Minibinder variants against a cytoplasmic protein from Bacillota

A loop glutamine stands out at this site on the target, a cytoplasmic protein from Bacillota, because its amide can both give and accept hydrogen bonds and is met by separate helices of the binder. The binder is an 89-residue helical miniprotein. Every structure and binding effect here is a computer prediction, not a measurement.

Target sequence, possibly a single domain: MTVYIALLRGINVGGKNVIKMADLKRTFESIGVSDVKTYIQSGNVLFKSNESEEALCNKIEQEIETVFGISLEVILRTSNELEQLLSDCPFSNEEIAEAERLSEVESLYVALLKHNPLKEKLEYIDSYKSESDKYYIVGRNVYLLFKHSIRNSKLANNLYKLDVATTVRNWKTLSKLNSLAKALEN

Starting binder: MSYKEQLEKVLKSMRGIGDDYSEDLRNIRDTLELAEKLREYSPDLVDELERLYKAYKKTFEEEGDEEKLSKIFVDFNEALGKFRKKLAQ

The predicted pose of the binder on its target:
């Protein structure tokens, strides 16, 4: 059995797409996956399954639309992919520390992509790179380092130009999800 | 820029980001601050937002149950949705 993490986008924010975590948990259970656990109201769901990522995405997306009337794309990672994501961070500890000294908020984020972006789409976001907003792409993960709030970042606000379904999480959340996923493996 | 416009800009800036509990505390604080400037549109809903913010903050600072934090945040967003509908009338 593979441990998966589902990452939803656009729920429980701005007064829209309000979903209770207990209802979300029951929704995942109803598609036949096991050991379902939700984490944080932004919609991180851990579970075990033998099904493929593609099959699970289709089932989860369809069931969410049926139960909640919400059309959204679901992003999945395996526990091994999440562990690799954390080990692959291309920013040095010194860069991270500098950004964190300059900010009262979180500085290190990952935008998780549903698919690998096409190389030509990368050109559309390159102009938003700056001294205060840095990024690197490793596979399906865009590592983001901000000296200021992500809420005001032109880089973050233009990630949709990659033309791939995307959701963003901070490093603390991804680290916690990795711990939860490892606990579930045993 | 009007307070309605400021609120919508702040809420739009949160879209697509899955924050941790501490970032969410800051986000609902910032949201409430602007909602207070717009209290005339629904004093009762702003009172509910304030109560939920205070409950979230207390639970967070006491290192309370993460499930409880999530529930309060969901309730906050439900009340916020109702408030935004009042602003649109």
């Amino acid at each position: 059995m593979t441990v998966y993490i589902a990452l939803l986008r656009g729920i429980n924010v701005g007064g829209k797409n309000v979903i209770k975590m207990a209802d979300l948990k029951r929704t995942f259970e109803s598609i036949g996956v096991s050991d379902v656990k939700t984490y944080i109201q932004s919609g991180n769901v851990l579970f075990k399954s033998n099904e493929s990522e593609e099959a699970l995405c289709n089932k989860i997306e369809q069931e969410i639309e049926t139960v909640f009337g919400i059309s959204l794309e679901v992003i999945l990672r395996t526990s091994n992919e999440l562990e690799q994501l954390l080990s692959d961070c291309p920013f040095s500890n010194e860069e991270i520390a500098e950004a964190e000294r300059l900010s009262e908020v979180e500085s290190l984020y990952v935008a998780l992509l549903k698919h690998n972006p096409l190389k030509e789409k990368l050109e559309y976001i390159d102009s938003y790179k700056s001294e205060s907003d840095k990024y690197y792409i490793v596979g399906r993960n865009v590592y983001l380092l901000f000296k200021h709030s992500i809420r005001n970042s032109k880089l973050a606000n233009n990630l949709y130009k990659l033309d791939v379904a995307t959701t963003v999480r901070n490093w603390k959340t991804l680290s916690k999800l990795n711990s939860l996923a490892k606990a579930l493996e045993n | 820029m009007s307070y309605k416009e400021q609120l919508e800009k702040v809420l739009k800036s949160m879209r697509g980001i899955g924050d941790d509990y501490s970032e969410d505390l800051r986000n609902i604080r910032d949201t409430l601050e602007l909602a207070e400037k717009l209290r005339e549109y629904s004093p009762d809903l702003v009172d509910e937002l304030e109560r939920l913010y205070k409950a979230y903050k207390k639970t967070f600072e006491e290192e309370g149950d993460e499930e409880k934090l999530s529930k309060i945040f969901v309730d906050f967003n439900e009340a916020l949705g109702k408030f935004r509908k009042k602003l649109a009338q």

The glutamine is target Gln41, surrounded by binder Tyr21, Asp24, Ser70 and Phe73. Binder helix 4 also lies against the target's glycine-rich loop, Asn12 to Gly15, while the binder loop after helix 1 pairs backbone to backbone with target Val168. Each design mutates the reference, the best binder so far, and is compared with it. The starting binder is the first reference.

D20N, in the binder loop, and L80F, in helix 4, together lower predicted affinity. Binder Asp20 forms a salt bridge with target Lys172 and a hydrogen bond with Asn170, whereas the neutral asparagine only rests against target Tyr109. Binder Leu80 covers target Gly14 and Gly15, and phenylalanine keeps just Gly14. Either mutation could be responsible.

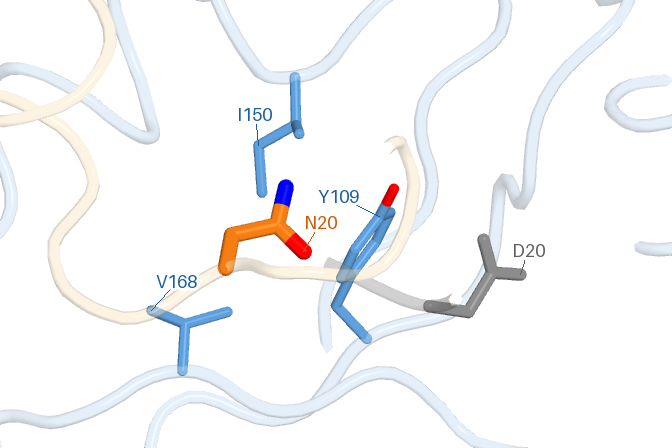
D20N, with the old binder laid onto the new pose, shows the old side chain in gray, the new one in orange and target Tyr109, Ile150 and Val168 in blue. In every panel, a dashed line is a polar contact in that particular model; the description keeps to bonds found in a majority of the models.

With L80Y alone, predicted affinity is far lower. Tyrosine also touches target Gly14 but leaves Gly15. Glycines offer only backbone to pack against, and leucine may fit that surface better than a broad, rigid ring.

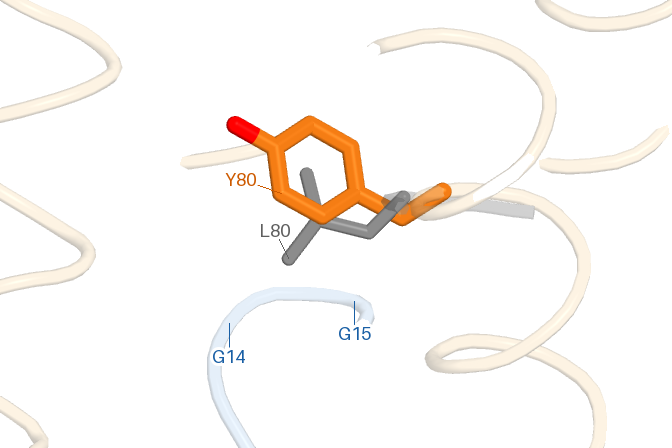
L80Y is shown beside target Gly14 and Gly15.

The design with D24L in helix 2 and S70N in helix 4 ranks lower. Leucine cannot make the aspartate's hydrogen bond to target Gln41 and only grazes that residue and Ile40. Asparagine replaces the serine's bond to target Gln41 with one to its backbone and reaches target Met21. Losing the aspartate is a plausible cost, though the pair does not isolate it.

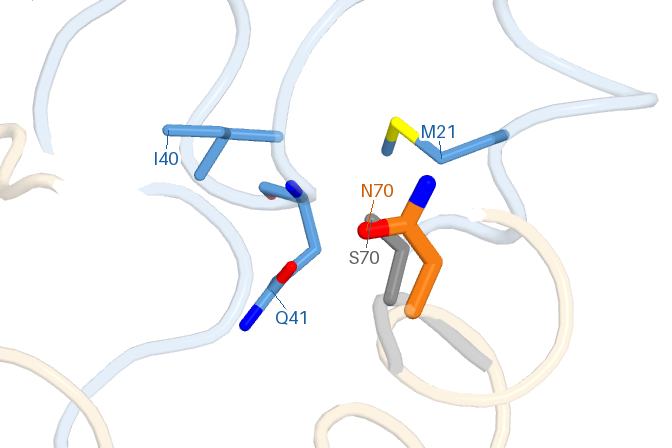
S70N appears with target Met21, Ile40 and Gln41.

N77Q, in helix 4, increases predicted affinity and becomes the reference. Binder Asn77 hydrogen-bonds to the backbone of target Asn12, Gly14 and Gly15. Glutamine keeps the glycine bonds and still lies against Asn12, and its extra methylene may place the amide more comfortably. Elsewhere, binder Asp19 gains a hydrogen bond to target Ser42, while binder Asp20 loses its salt bridge, so the benefit need not be wholly local.

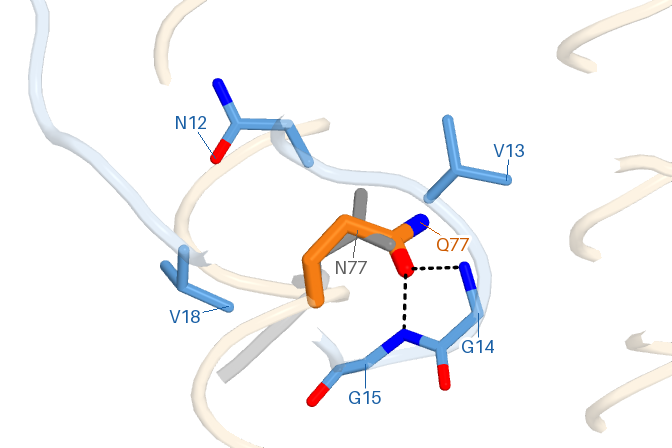
N77Q is drawn with target Asn12, Val13, Gly14, Gly15 and Val18.

D24A leaves the binder far less likely to bind, by the model. Alanine has no group to hydrogen-bond with target Gln41, which suggests that the aspartate anchors helix 2. The variant cannot be placed reliably on the target, so its contacts are uncertain.

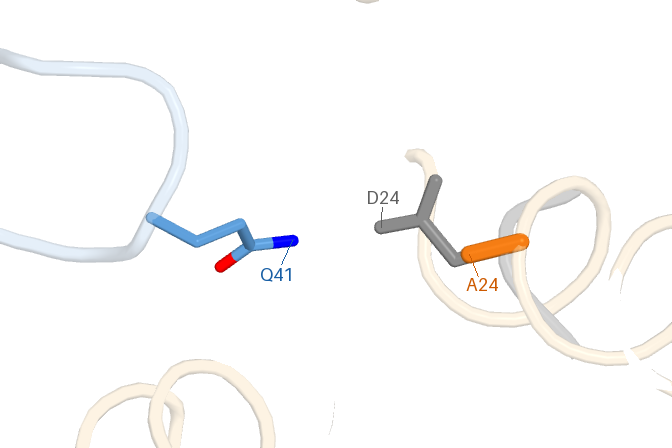
D24A is shown near target Gln41, with the variant laid onto the earlier design's pose.

Combining I17Q in the loop with Q77W reduces predicted binding. Binder Ile17 lies against target Ile150 and Arg151, and glutamine retains only Ile150. Tryptophan spreads over target Asn12, Val13 and Gly14 but gives up the hydrogen bonds to the glycines. Bulk may be a poor substitute for those bonds, although I17Q could share the cost.

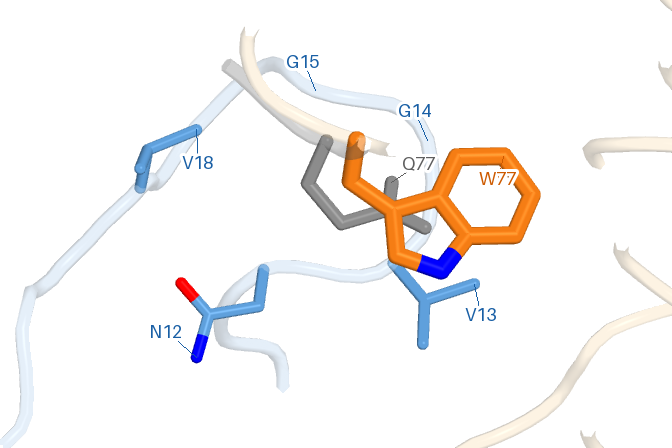
Q77W appears beside target Asn12 to Gly15 and Val18.

Predicted affinity decreases with D24L and D30H, both in helix 2. Leucine again only brushes target Gln41. Binder Asp30 forms a salt bridge with target Arg151, whereas the largely neutral histidine finds no lasting partner. Both mutations remove polar interactions, and their effects cannot be separated.

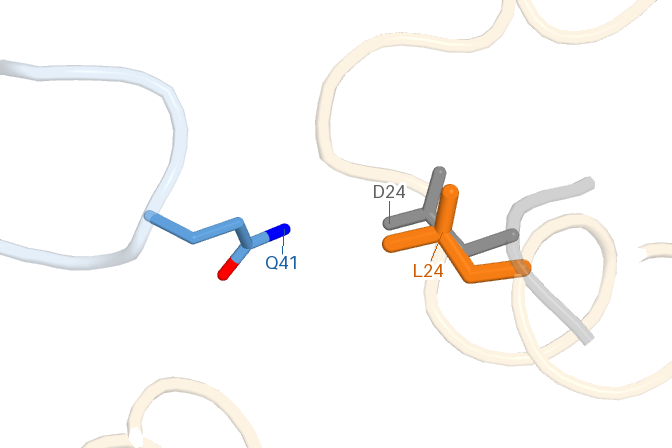
D24L is drawn next to target Gln41.

R26K, in helix 2, leaves predicted binding essentially unchanged and is not kept. The arginine lies against target Arg151, which lysine hardly reaches. Salt bridges appear from binder Asp19 to target Arg169 and from binder Glu23 to target Arg151, with no evident net benefit.

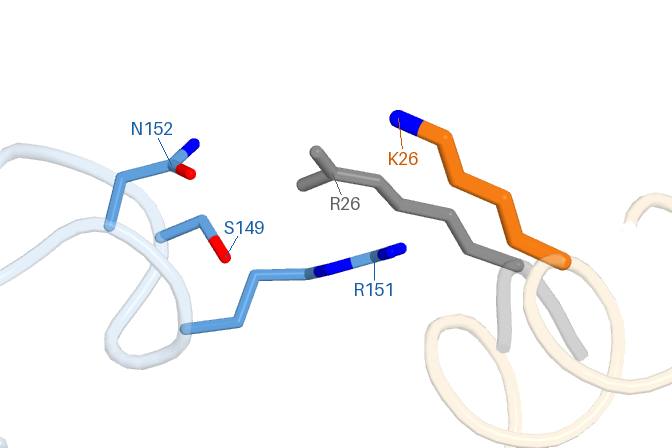
R26K is shown with target Ser149, Arg151 and Asn152.

The L80H design ranks lower. Histidine preserves the leucine's contact with target Gly14 and Gly15 and adds a hydrogen bond to the Gly15 backbone. The contacts therefore do not explain the decrease, though it fits a preference for an aliphatic side chain over a ring.

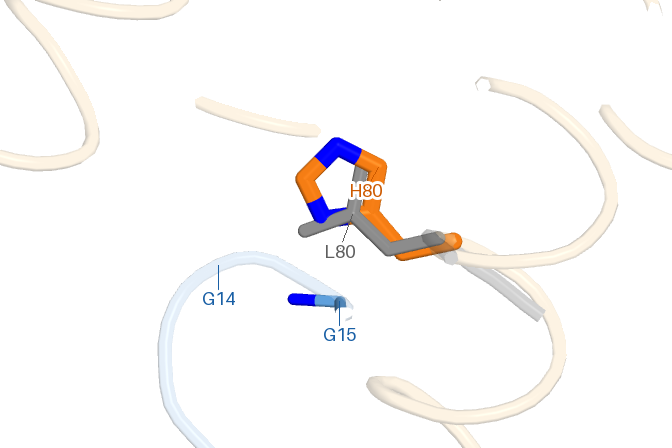
L80H appears alongside target Gly14 and Gly15.

With L11Y, in helix 1, predicted affinity decreases sharply. Leucine and tyrosine both rest on target Gly14, so the contacts give no clear cause. The larger, more polar residue may be hard to accommodate between the binder's helices and the target loop.

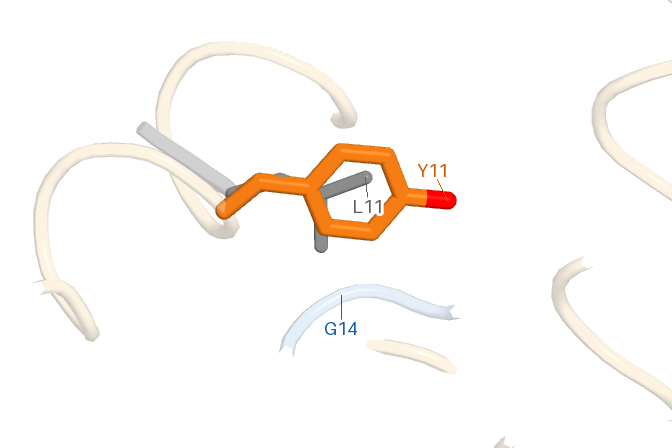
L11Y is drawn beside target Gly14.

V74D, in helix 4, greatly reduces predicted binding. The valine nestles among target Asn12, Lys20 and Gln41, while the aspartate variant yields no trustworthy bound arrangement. Despite the nearby lysine, stripping water from a carboxylate here is probably costly.

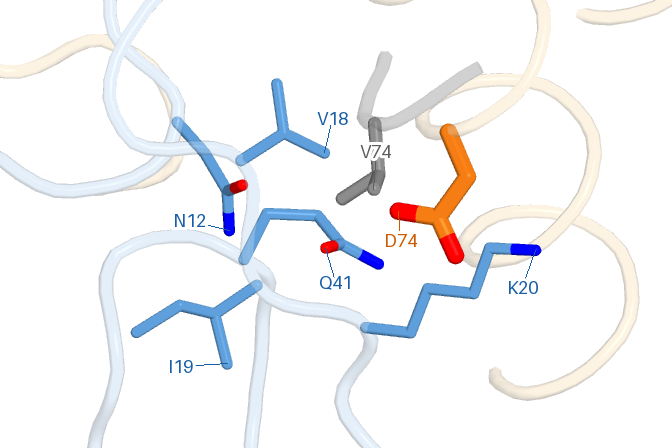
V74D is shown among target Asn12, Val18, Ile19, Lys20 and Gln41.

For E78D, also in helix 4, predicted affinity is far lower. Glutamate forms a salt bridge with target Lys20, but aspartate merely skims target Val18. The charge is the same and the side chain is a methylene shorter, so reach seems to matter. Binder Asp19 also loses its bond to target Ser42.

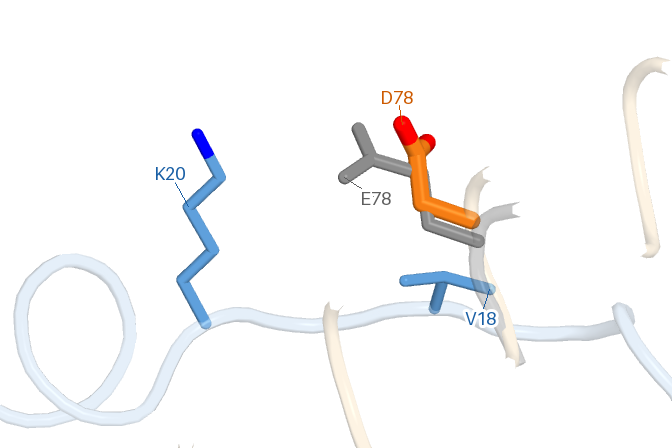
E78D appears with target Val18 and Lys20.

E23Y, in helix 2, ranks about level with the reference, which stays. Tyrosine retains the glutamate's contact with target Val105 but drops its hydrogen bond to target Ser149. That bond may be dispensable, or offset by new contacts such as binder Ile17 against target Tyr109.

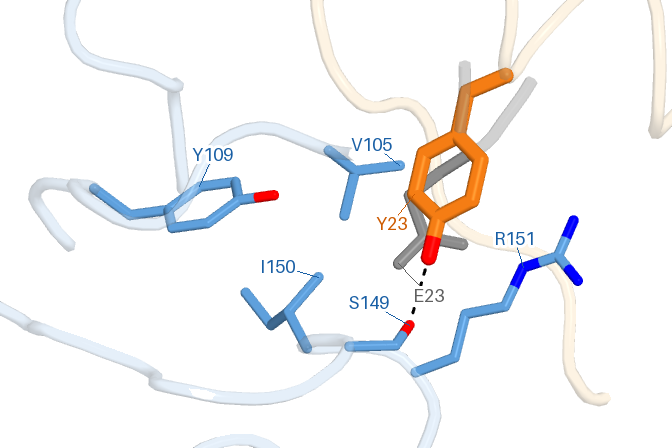
E23Y is drawn with target Val105, Tyr109 and Ser149 to Arg151.

V74N lowers predicted affinity. Asparagine stays against target Lys20, leaves Gln41, touches Val18 and hydrogen-bonds to Asn12 and the Ile19 backbone. The new bonds apparently do not repay the loss of a compact nonpolar side chain, a reading that also fits V74D.

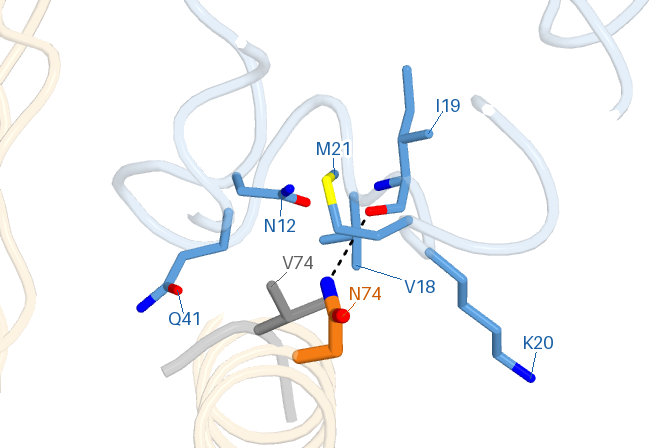
V74N is shown among target Asn12, Val18 to Met21 and Gln41.

Together, I17A and V74T make the design less likely to bind, by the model. Alanine loses the isoleucine's contact with target Ile150 and Arg151 and meets target Asn12 instead. Threonine, shaped like valine but bearing a hydroxyl, keeps only target Lys20. Each mutation removes nonpolar surface, and either may account for the result.

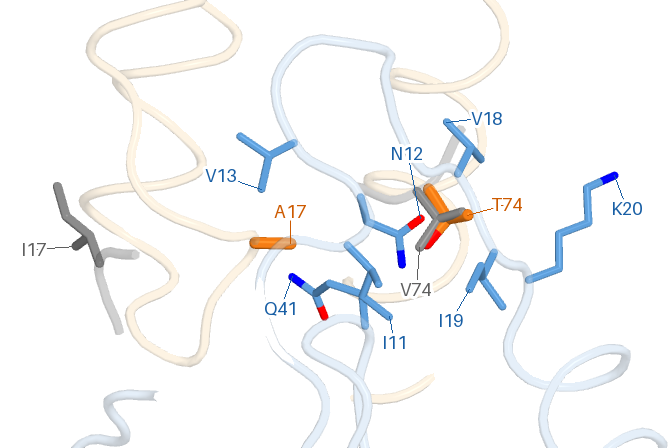
V74T and I17A appear with target residues including Asn12, Val18, Lys20 and Gln41.

Predicted binding is reduced by Q77S. Serine hydrogen-bonds to the backbone of target Asn12 but lacks the glutamine's bonds to target Gly14 and Gly15. It is probably too short to span that loop.

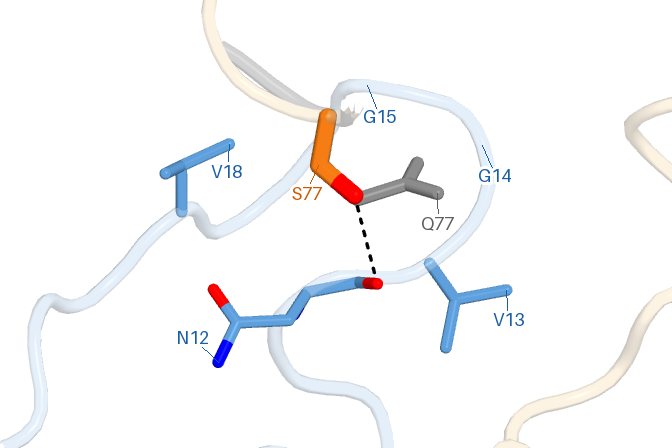
Q77S is drawn beside target Asn12 to Gly15 and Val18.

The design pairing E66V and L80Y, both in helix 4, ranks far lower. Valine loses the glutamate's hydrogen bond to target Tyr39 but lies against that ring and target Ile40. The new tyrosine touches both target Gly14 and Gly15 this time, so lost glycine contact is not a general explanation for the results at binder position 80. Since L80Y alone carries a large predicted penalty in the starting binder, little can be concluded about E66V.

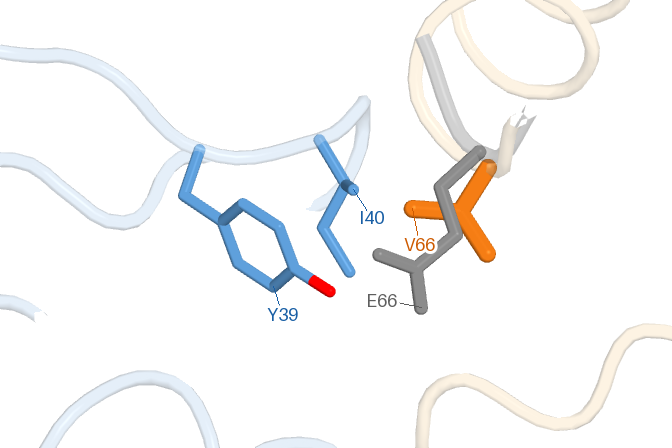
E66V is shown with target Tyr39 and Ile40.

With R15E and D19P, both in the binder loop, predicted affinity is higher, and both are kept. Binder Arg15 sits near the similarly charged target Lys16, whereas glutamate removes that pairing and lightly touches target Arg9. Proline gives up the aspartate's packing on target Ile40 and Ser42 and its backbone bond to target Asn170, but bonds to Ser42 through its own backbone. Binder Gly16 regains its backbone pairing with target Val168, and binder Ser13 bonds to target Arg151. Less repulsion and a stiffer loop are both plausible reasons, but neither mutation is tested alone.

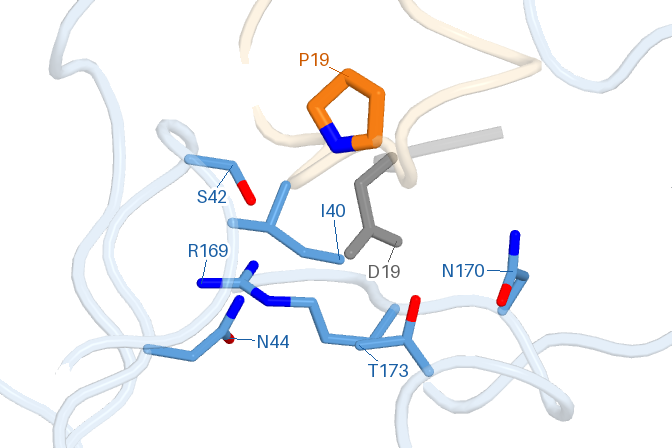
D19P appears with target residues including Ile40, Ser42, Arg169 and Asn170.

The best design overall carries R15E, D19P and N77Q. Its predicted affinity is far higher than that of the starting binder, and its interface is modelled with confidence.

Final binder: MSYKEQLEKVLKSMEGIGPDYSEDLRNIRDTLELAEKLREYSPDLVDELERLYKAYKKTFEEEGDEEKLSKIFVDFQEALGKFRKKLAQ

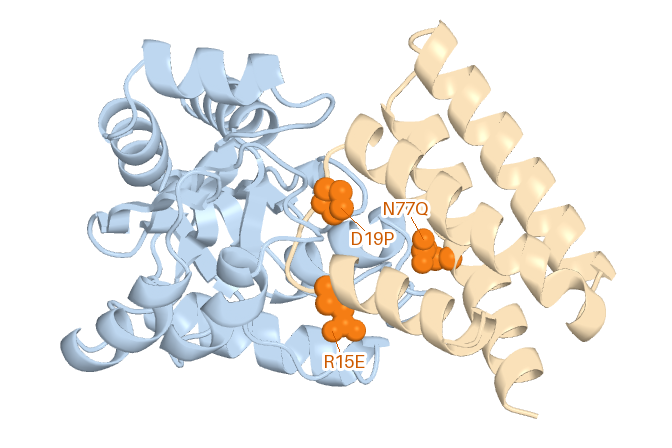
The whole final complex shows the target in pale blue and the binder in pale orange, with the side chains of R15E, D19P and N77Q as orange spheres.

The predictions favor a binder that holds both target Gln41 and the glycine-rich loop. For Gln41, that means a hydrogen bond from binder Asp24, with binder Tyr21, Ser70 and Phe73 around it. For the glycine-rich loop, it means a long amide side chain, glutamine, at binder position 77 and leucines at 11 and 80. Beside target Lys20, the predictions prefer the small nonpolar binder Val74 and the full length of binder Glu78, although in the final complex that glutamate rests on target Val18 without the salt bridge.

The favored binder loop pairs with target Val168, sets Ile17 against target Ile150 and carries Glu15 with Pro19. Support for these side chains, and for binder Asp20 and Asp30, comes only from paired mutations. Binder positions 23 and 26 tolerate the substitutions tried. The predictions argue against rings at binder positions 11 and 80, polar or charged residues at 74, shorter side chains at 77 and 78, and removal of the carboxylate at 24.